# Side-chain changes in a nanobody directed at a VCBS repeat-containing protein

The starting design was a nanobody modelled with all three CDR loops and part of its framework against strands and loops of a VCBS repeat-containing protein from Hymenobacteraceae. Every structure and binding outcome described here came from computation, not experiment.

Target: MLCIALALTGCCPKPLLFKTPTLDQLPNVLLPAFEQNDLETEYTLNPNLNPFYLSGNFDGDGSTDYAVFLQSKRSQKPAIAFVLGAVPTNPILMGEGEWPALKAFNKIAFWKATSHFPAGAGTVLPGIKGGGIVLELNQPDEVRWIFWDGRNWQCVNPE

Starting nanobody: QVQLQESGGGLVQAGGSLRLSCAASGYNGIFDYEAWYRQAPGKEREFVAAINSGGSTKYADSVKGRFTISRDNAKNTVYLQMNSLKPEDTAVYYCAASAELSKQWYRYWGQGTQVTVSS

Here is the predicted structure of the unmutated complex.
């Protein structure tokens, strides 16, 4: 359409892009994770998931844990920072390609923290310590589960 | 118990518009995730659009700018407004919904509605 010509006259509304969230939109407990590890030098908060962070009891110890959706400044690729509440200054970064079950994070259409996965899921969730995260993907084989196993963040296809 | 029923499909000329509806019954809450998928003959089912309970939307690149997903929570109904339709949009369109119920994640699918775009 003729939006370019109208934009020169100021008639075309500017496209409303997602505003990058700022660190002050995170719970205060997360600020040391970012500041002490210089995460702001490499990453921005990524609004392509809403909400752009989740909280829950992912390691089963009763403290609040977090997952934060990020974007690399250099590559523009998404990443996730995981922060366990018991060690809030030691985030674990997960980038694309690190999980066989989920190689591209731009395929995530939805995420939500959950306190439980189905009974009998132990063969798919070995070593799970708490709740986790459910992902819906924008592809036909559509669901992934993310969980903490006491040593690593795992992502599995439960189907 | 939970059932999704699509409606609004049909035959339309290229360049035309259709609005699909997906009405849910047997569920009294708001789903965490609702989406449209489509499947053309001989092809895999593909993602079209999604909306989450907070109203945030996502679209496949092939439909951005032409299709709009929306939800009417009072009617427990999700819509797909399809504008500027192309023959390549011909497919069976499926509604999907997901929610956490009784501490488990459930996914539901509709039966599908045919959309045919003639050139």
């Amino acid at each position: 359409m003729l939006c370019i010509a109208l934009a020169l006259t100021g008639c075309c509304p500017k496209p409303l892009l997602f505003k990058t969230p700022t660190l002050d939109q995170l719970p205060n407990v997360l600020l040391p994770a970012f500041e002490q590890n210089d995460l702001e030098t490499e990453y921005t908060l990524n609004p392509n998931l809403n909400p752009f962070y989740l909280s829950g009891n992912f390691d089963g110890d009763g403290s609040t844990d977090y997952a934060v959706f990020l974007q690399s400044k250099r590559s523009q690729k998404p990443a996730i920072a995981f922060v366990l509440g018991a060690v809030p200054t030691n985030p674990i970064l997960m980038g694309e390609g690190e999980w066989p079950a989920l190689k591209a994070f731009n395929k995530i259409a939805f995420w939500k923290a959950t306190s439980h996965f189905p009974a009998g899921a132990g063969t798919v969730l070995p070593g799970i310590k708490g709740g986790g995260i459910v992902l819906e993907l924008n592809q036909p084989d559509e669901v992934r589960w993310i969980f903490w196993d006491g040593r690593n963040w795992q992502c599995v296809n439960p189907e | 118990q939970v059932q999704l029923q699509e409606s609004g499909g049909g035959l339309v000329q290229a360049g035309g518009s259709l609005r699909l509806s997906c009405a849910a019954s047997g569920y009294n809450g708001i789903f965490d995730y609702e989406a449209w998928y489509r499947q053309a003959p001989g092809k895999e089912r593909e993602f079209v659009a999604a909306i989450n309970s907070g109203g945030s939307t996502k679209y496949a690149d092939s439909v951005k700018g032409r299709f709009t997903i929306s939800r009417d929570n009072a009617k427990n109904t999700v819509y797909l407004q399809m504008n500027s339709l192309k023959p390549e949009d011909t497919a069976v369109y499926y509604c999907a919904a997901s929610a956490e119920l009784s501490k488990q994640w459930y996914r539901y699918w509709g039966q599908g509605t045919q959309v045919t775009v003639s050139s």

Numbering is sequential along each chain and follows no antibody scheme. Centrally, binder Tyr33 and Trp105 lay against target Phe110 and Glu136, while binder Asp32 and Glu100 formed salt bridges with target Lys112. CDR2 met target Asn48 and Asn50, and the framework rested on target Asn138 and Gln139. Each candidate carried changes to the best nanobody so far, called the parent.

## Lysine in place of Tyr106

Tyr106, in CDR3, had no stable contact with the target. With lysine there, predicted binding went up, and the candidate became the parent. Lys106 made no lasting contact either, but neighbouring Arg107 now lay against target Asp141, suggesting an indirect effect through the loop.

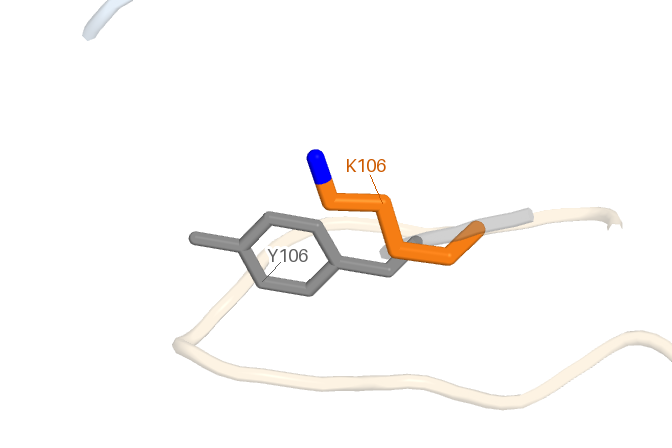
Lysine (orange) in place of Tyr106 (gray), with no target residue (blue in other close-ups) near enough to draw. Here and below, any dashes link polar atoms that lie close in one sampled model; the description keeps to bonds found in a majority of the models.

## Leucine in place of both Asn52 and Gln104

Asn52, in CDR2, hydrogen-bonded to the backbone of target Asn50 and touched target Phe110; Gln104, in CDR3, grazed target Pro118. According to the prediction, the double leucine variant bound far worse than the parent. No reliable pose emerged. Leucine's side chain cannot hydrogen-bond, which may implicate position 52, although neither change was isolated.

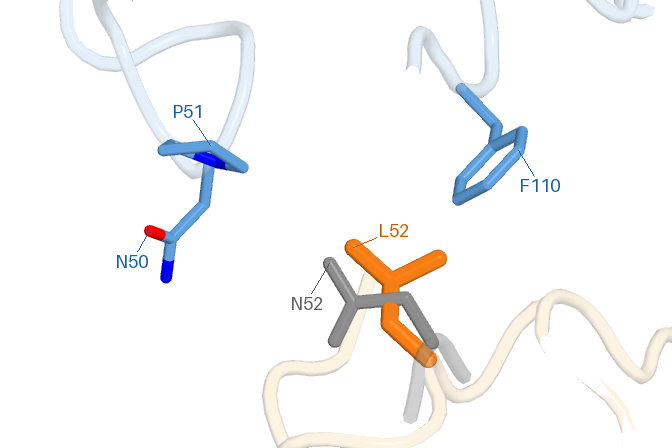
Leucine in place of Asn52, with target Asn50, Pro51 and Phe110.

## Asparagine in place of Ser56, threonine in place of Lys58, glycine in place of Lys103

In CDR2, Ser56 hydrogen-bonded to target Asn50, and Lys58 to the target backbone at Asn48 and Ile108. Lys103, in CDR3, leaned on target His116. With these changes, engagement was expected to be severely impaired. The binder could not be placed with confidence, possibly because threonine is too short to reach the backbone that lysine held.

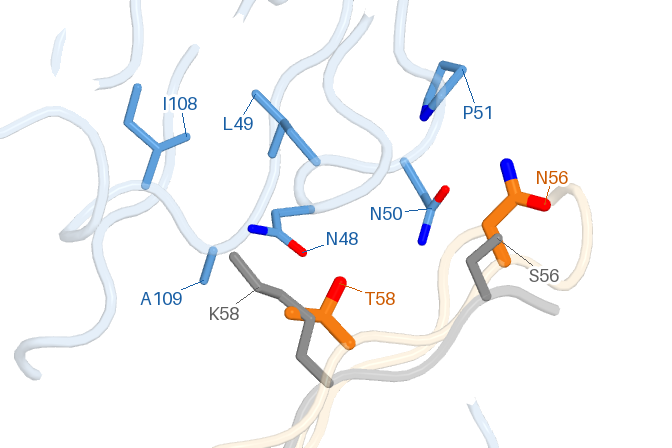
Threonine in place of Lys58 and asparagine in place of Ser56, with target Asn48, Asn50, Ile108 and Ala109.

## Leucine in place of Tyr33, glycine in place of Lys103

Tyr33, in CDR1, covered target Ala109, Phe110 and Glu136, while Lys103 met target His116. This variant was a far weaker predicted binder than the parent. Its placement was uncertain. Losing a broad central ring without compensation was a plausible cause, though the glycine's share was unknown.

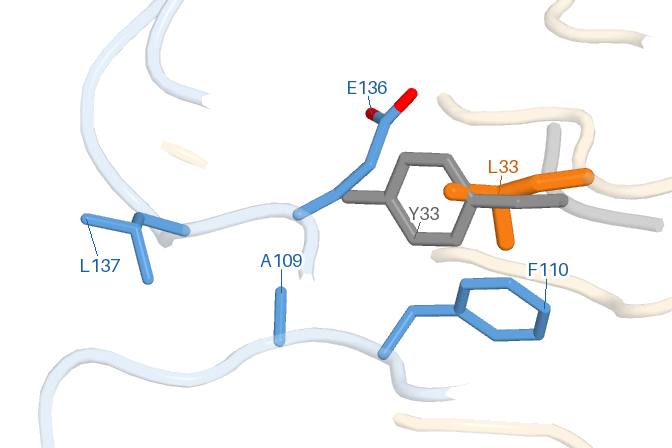
Leucine in place of Tyr33, with target Ala109, Phe110, Glu136 and Leu137.

## Methionine in place of Asp32, tryptophan in place of Thr57

Asp32, in CDR1, paired with target Lys112 and touched target Phe110; Thr57, in CDR2, had no regular partner. Predicted binding went down sharply. No dependable complex was obtained, and either the lost charge pair or the bulk of tryptophan could have been responsible.

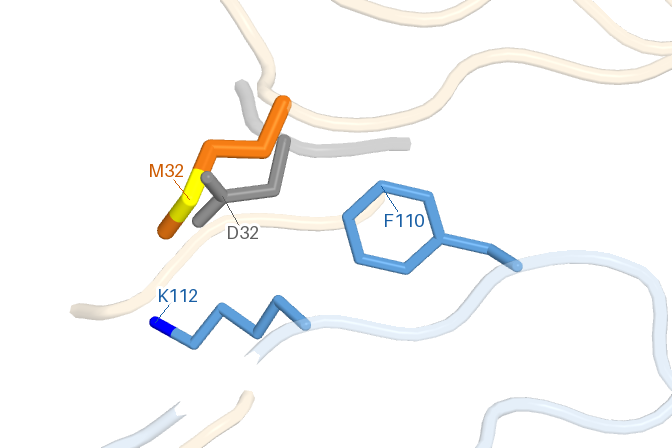
Methionine in place of Asp32, with target Phe110 and Lys112.

## Asparagine in place of Tyr33, isoleucine in place of Arg107

Tyr33 lay on the patch around target Phe110, and Arg107, in CDR3, formed salt bridges with target Glu136 and Asp141. In the prediction, this candidate bound far worse than the parent. It found no convincing pose, perhaps because central packing and a positive charge were removed together.

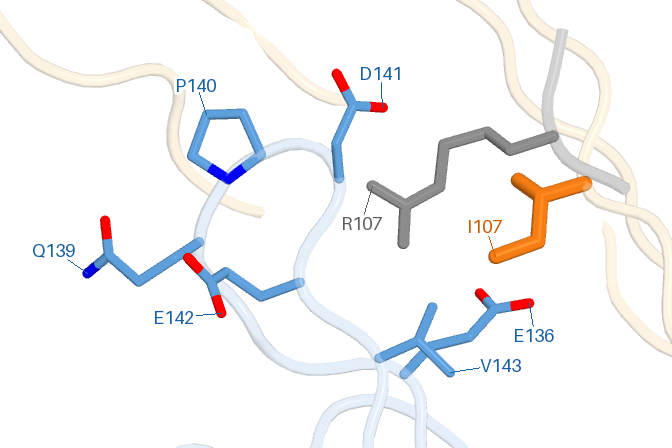
Isoleucine in place of Arg107, with target Glu136, Pro140 and Asp141.

## Phenylalanine in place of both Tyr59 and Arg107

Tyr59, in CDR2, made no persistent contact, whereas Arg107 bridged target Glu136 and Asp141. Taking on both phenylalanines was expected to impair engagement greatly. The pose was again unresolved. Leaving the two target carboxylates without a positive partner seemed the likelier cause.

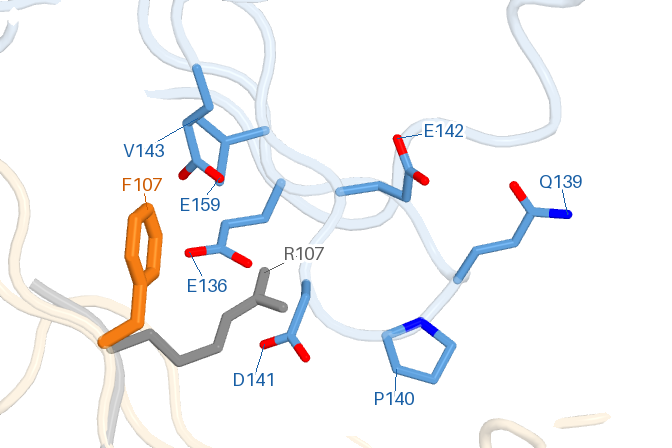
Phenylalanine in place of Arg107, laid onto the parent's pose, with target Glu136, Pro140 and Asp141.

## Tyrosine in place of Asp32

This change alone replaced the acidic partner of target Lys112, beside target Phe110. The variant was a much weaker modelled binder than the parent. No trustworthy pose remained, suggesting that this site suited a small acid better than a large neutral ring.

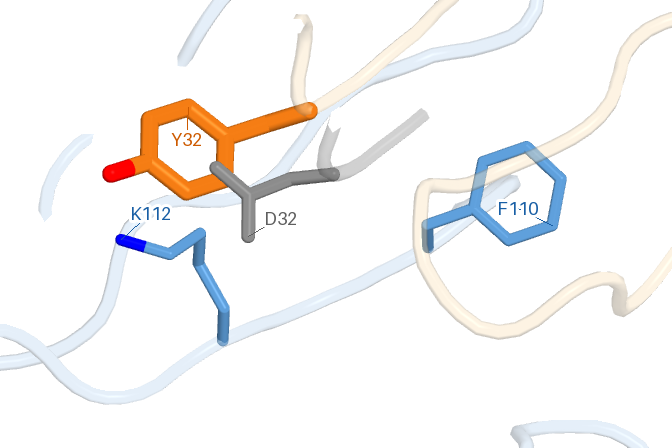
Tyrosine in place of Asp32, with target Phe110 and Lys112.

## Isoleucine in place of Gly54, glycine in place of Ser102

Neither Gly54 in CDR2 nor Ser102 in CDR3 consistently touched the target. Predicted binding went up, and both changes were carried forward. Ile54 brushed target Asn50 and Pro51, while Gly102 stayed clear. Extra nonpolar surface or a more flexible CDR3 may have helped, but such light contacts explained little.

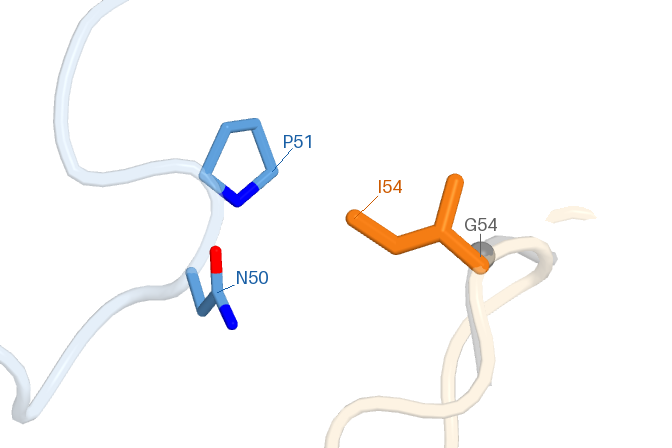
Isoleucine in place of Gly54, with target Asn50 and Pro51.

## Methionine in place of Tyr33, arginine in place of Trp105, alanine in place of Arg107

Tyr33 and CDR3's Trp105 shared target Phe110 and Glu136, with Trp105 also reaching target Val134; Arg107 paired with target Glu136 and Asp141. According to the prediction, this candidate bound better than the parent, which it replaced.

The pose shifted. Met33 lay against target Phe110, and Ala107 against target Pro140 and Asp141. Arg105 formed a salt bridge with target Glu136, touched target Asp141 and made a backbone hydrogen bond with target Glu159. Binder Ala50 gained contact with target Phe110, and binder Tyr37 left target Gln139 to hydrogen-bond with the backbone of target Asn138. Binder Asp32 lost target Lys112 and approached the like-charged target Glu136. Arg105 probably inherited the electrostatic role of Arg107 while smaller side chains let the binder resettle, though no single change could be credited.

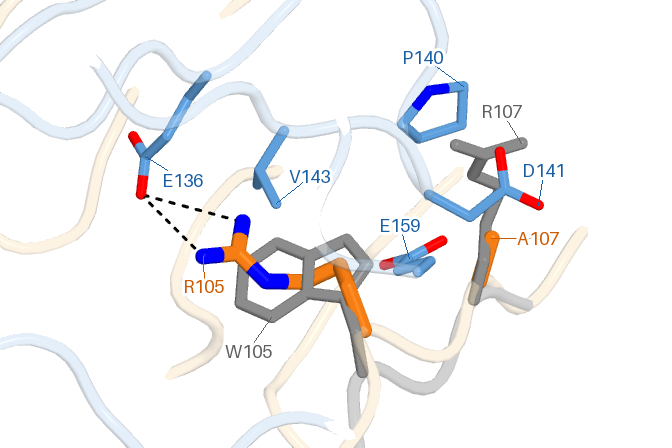
Arginine in place of Trp105 and alanine in place of Arg107, with the old binder laid onto the new pose near target Glu136, Pro140, Asp141 and Glu159.

## Arginine in place of Lys103, tryptophan in place of Arg105

Lys103 now skimmed target Gly120 and Ala121, and Arg105 paired with target Glu136. With these changes, engagement was predicted to be heavily impaired. Arg103 made only glancing contacts. Trp105 lay against target Glu136, Asp141 and Val143 and hydrogen-bonded to the backbone of target Pro140, against which binder Ser98 no longer rested. Tryptophan had served while Arg107 was present; without that arginine, it probably left the acidic patch uncompensated.

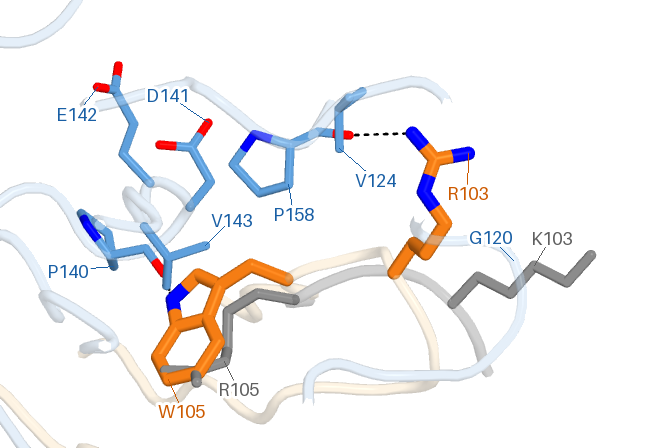
Tryptophan in place of Arg105 and arginine in place of Lys103, with target Gly120, Pro140, Asp141 and Val143.

## Glycine in place of Lys103, arginine in place of Gln104

Lys103 only grazed target Gly120 and Ala121, as Gln104 did target Glu159. This variant was a stronger predicted binder and became the parent. Arg104 formed a salt bridge with target Glu159, Gly103 brushed target Pro118, and binder Lys58 lost its hydrogen bond to target Ile108. The new charge pair was the likeliest benefit, although glycine may have helped the loop adjust.

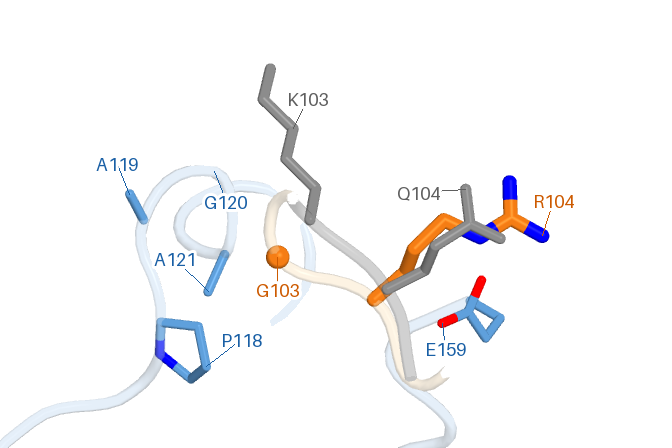
Glycine in place of Lys103 and arginine in place of Gln104, with target Pro118, Gly120, Ala121 and Glu159.

## Methionine in place of Glu34, aspartate in place of Glu100, isoleucine in place of Leu101

In this parent, Glu34 in CDR1 and Glu100 and Leu101 in CDR3 all lacked stable target contacts. Computed binding went up, and all three changes were kept. The new residues also lacked such contacts, but binder Asp32 regained its salt bridge with target Lys112, perhaps through altered loop shape or charge.

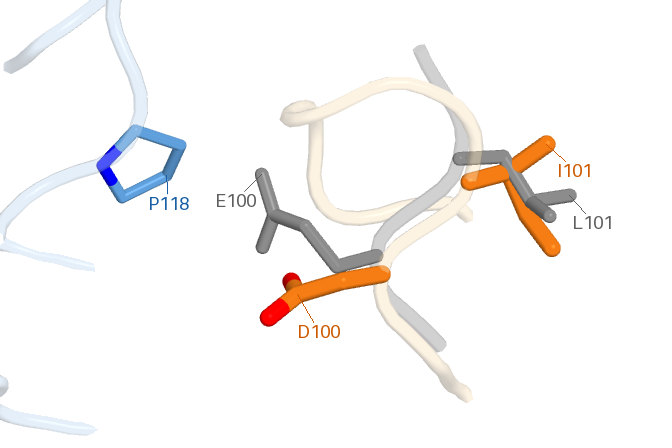
Aspartate in place of Glu100 and isoleucine in place of Leu101, with target Pro118.

## Isoleucine in place of Gly103, alanine in place of Arg105

Gly103 lightly touched target Pro118, while Arg105 paired with target Glu136 and lay along target Asp141 and Val143. The prediction had this candidate binding far worse than the parent. Ile103 met target Pro118 more fully, but Ala105 retained only target Asp141. The added packing apparently could not offset the loss of arginine's charge and reach.

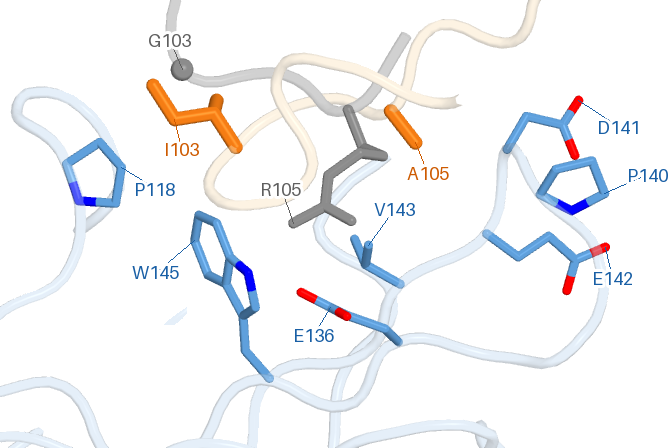
Alanine in place of Arg105 and isoleucine in place of Gly103, with target Pro118, Glu136, Asp141 and Val143.

## Methionine in place of Thr57

Thr57, in CDR2, now just reached target Phe110. With methionine there, engagement was expected to be roughly preserved, and the parent was retained. Met57 made the same marginal contact, so its extra length seemingly found little to pack against.

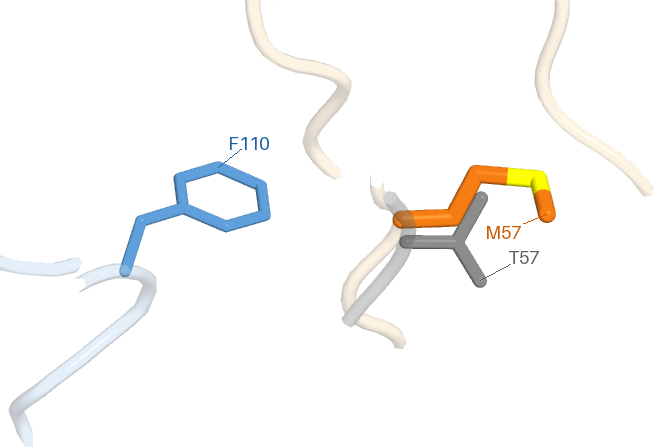
Methionine in place of Thr57, with target Phe110.

## The resulting design and the target's preferences

The best design was the candidate that introduced Met34, Asp100 and Ile101, having inherited Met33, Ile54, Gly102, Gly103, Arg104, Arg105, Lys106 and Ala107. It was predicted to bind far better than the start, with a confidently modelled interface.

Final nanobody: QVQLQESGGGLVQAGGSLRLSCAASGYNGIFDMMAWYRQAPGKEREFVAAINSIGSTKYADSVKGRFTISRDNAKNTVYLQMNSLKPEDTAVYYCAASADIGGRRKAYWGQGTQVTVSS

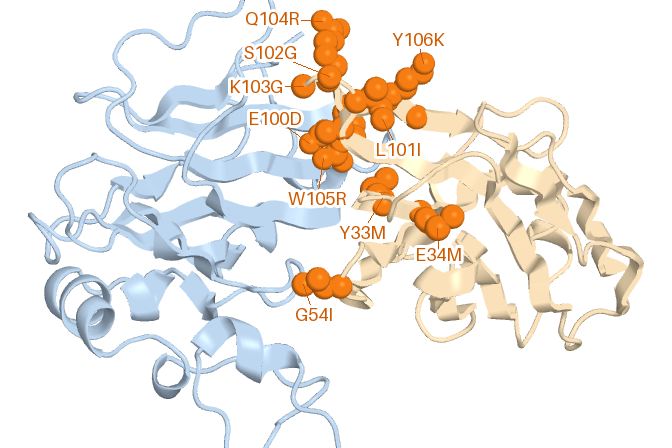
The final complex, with the target pale blue, the binder pale orange and side chains differing from the start as orange spheres.

The predictions favored a binder that covered two nonpolar target residues. Target Phe110 was met by binder Met33, Ala50, Asn52, Ser56 and Lys58, and target Pro140 by binder Met33, Tyr37 and Trp109 together with the small Ala96, Ser98 and Ala107. Around this packing they favored complementary charges: Asp32 for target Lys112, Arg104 for target Glu159, and Arg105 for the patch at target Glu136 and Asp141. The long Lys58 also supplied hydrogen bonds to the target backbone at Asn48 and Ile108.

The predictions disfavored large neutral residues at binder position 32 and, in combined changes, replacing the polar CDR2 residues at 52, 56 and 58. Position 33 accommodated tyrosine or, in the shifted pose, methionine, whereas candidates carrying leucine or asparagine there fared poorly. The most consistent feature to avoid was a CDR3 with no arginine at either 105 or 107 to face the target's acidic patch.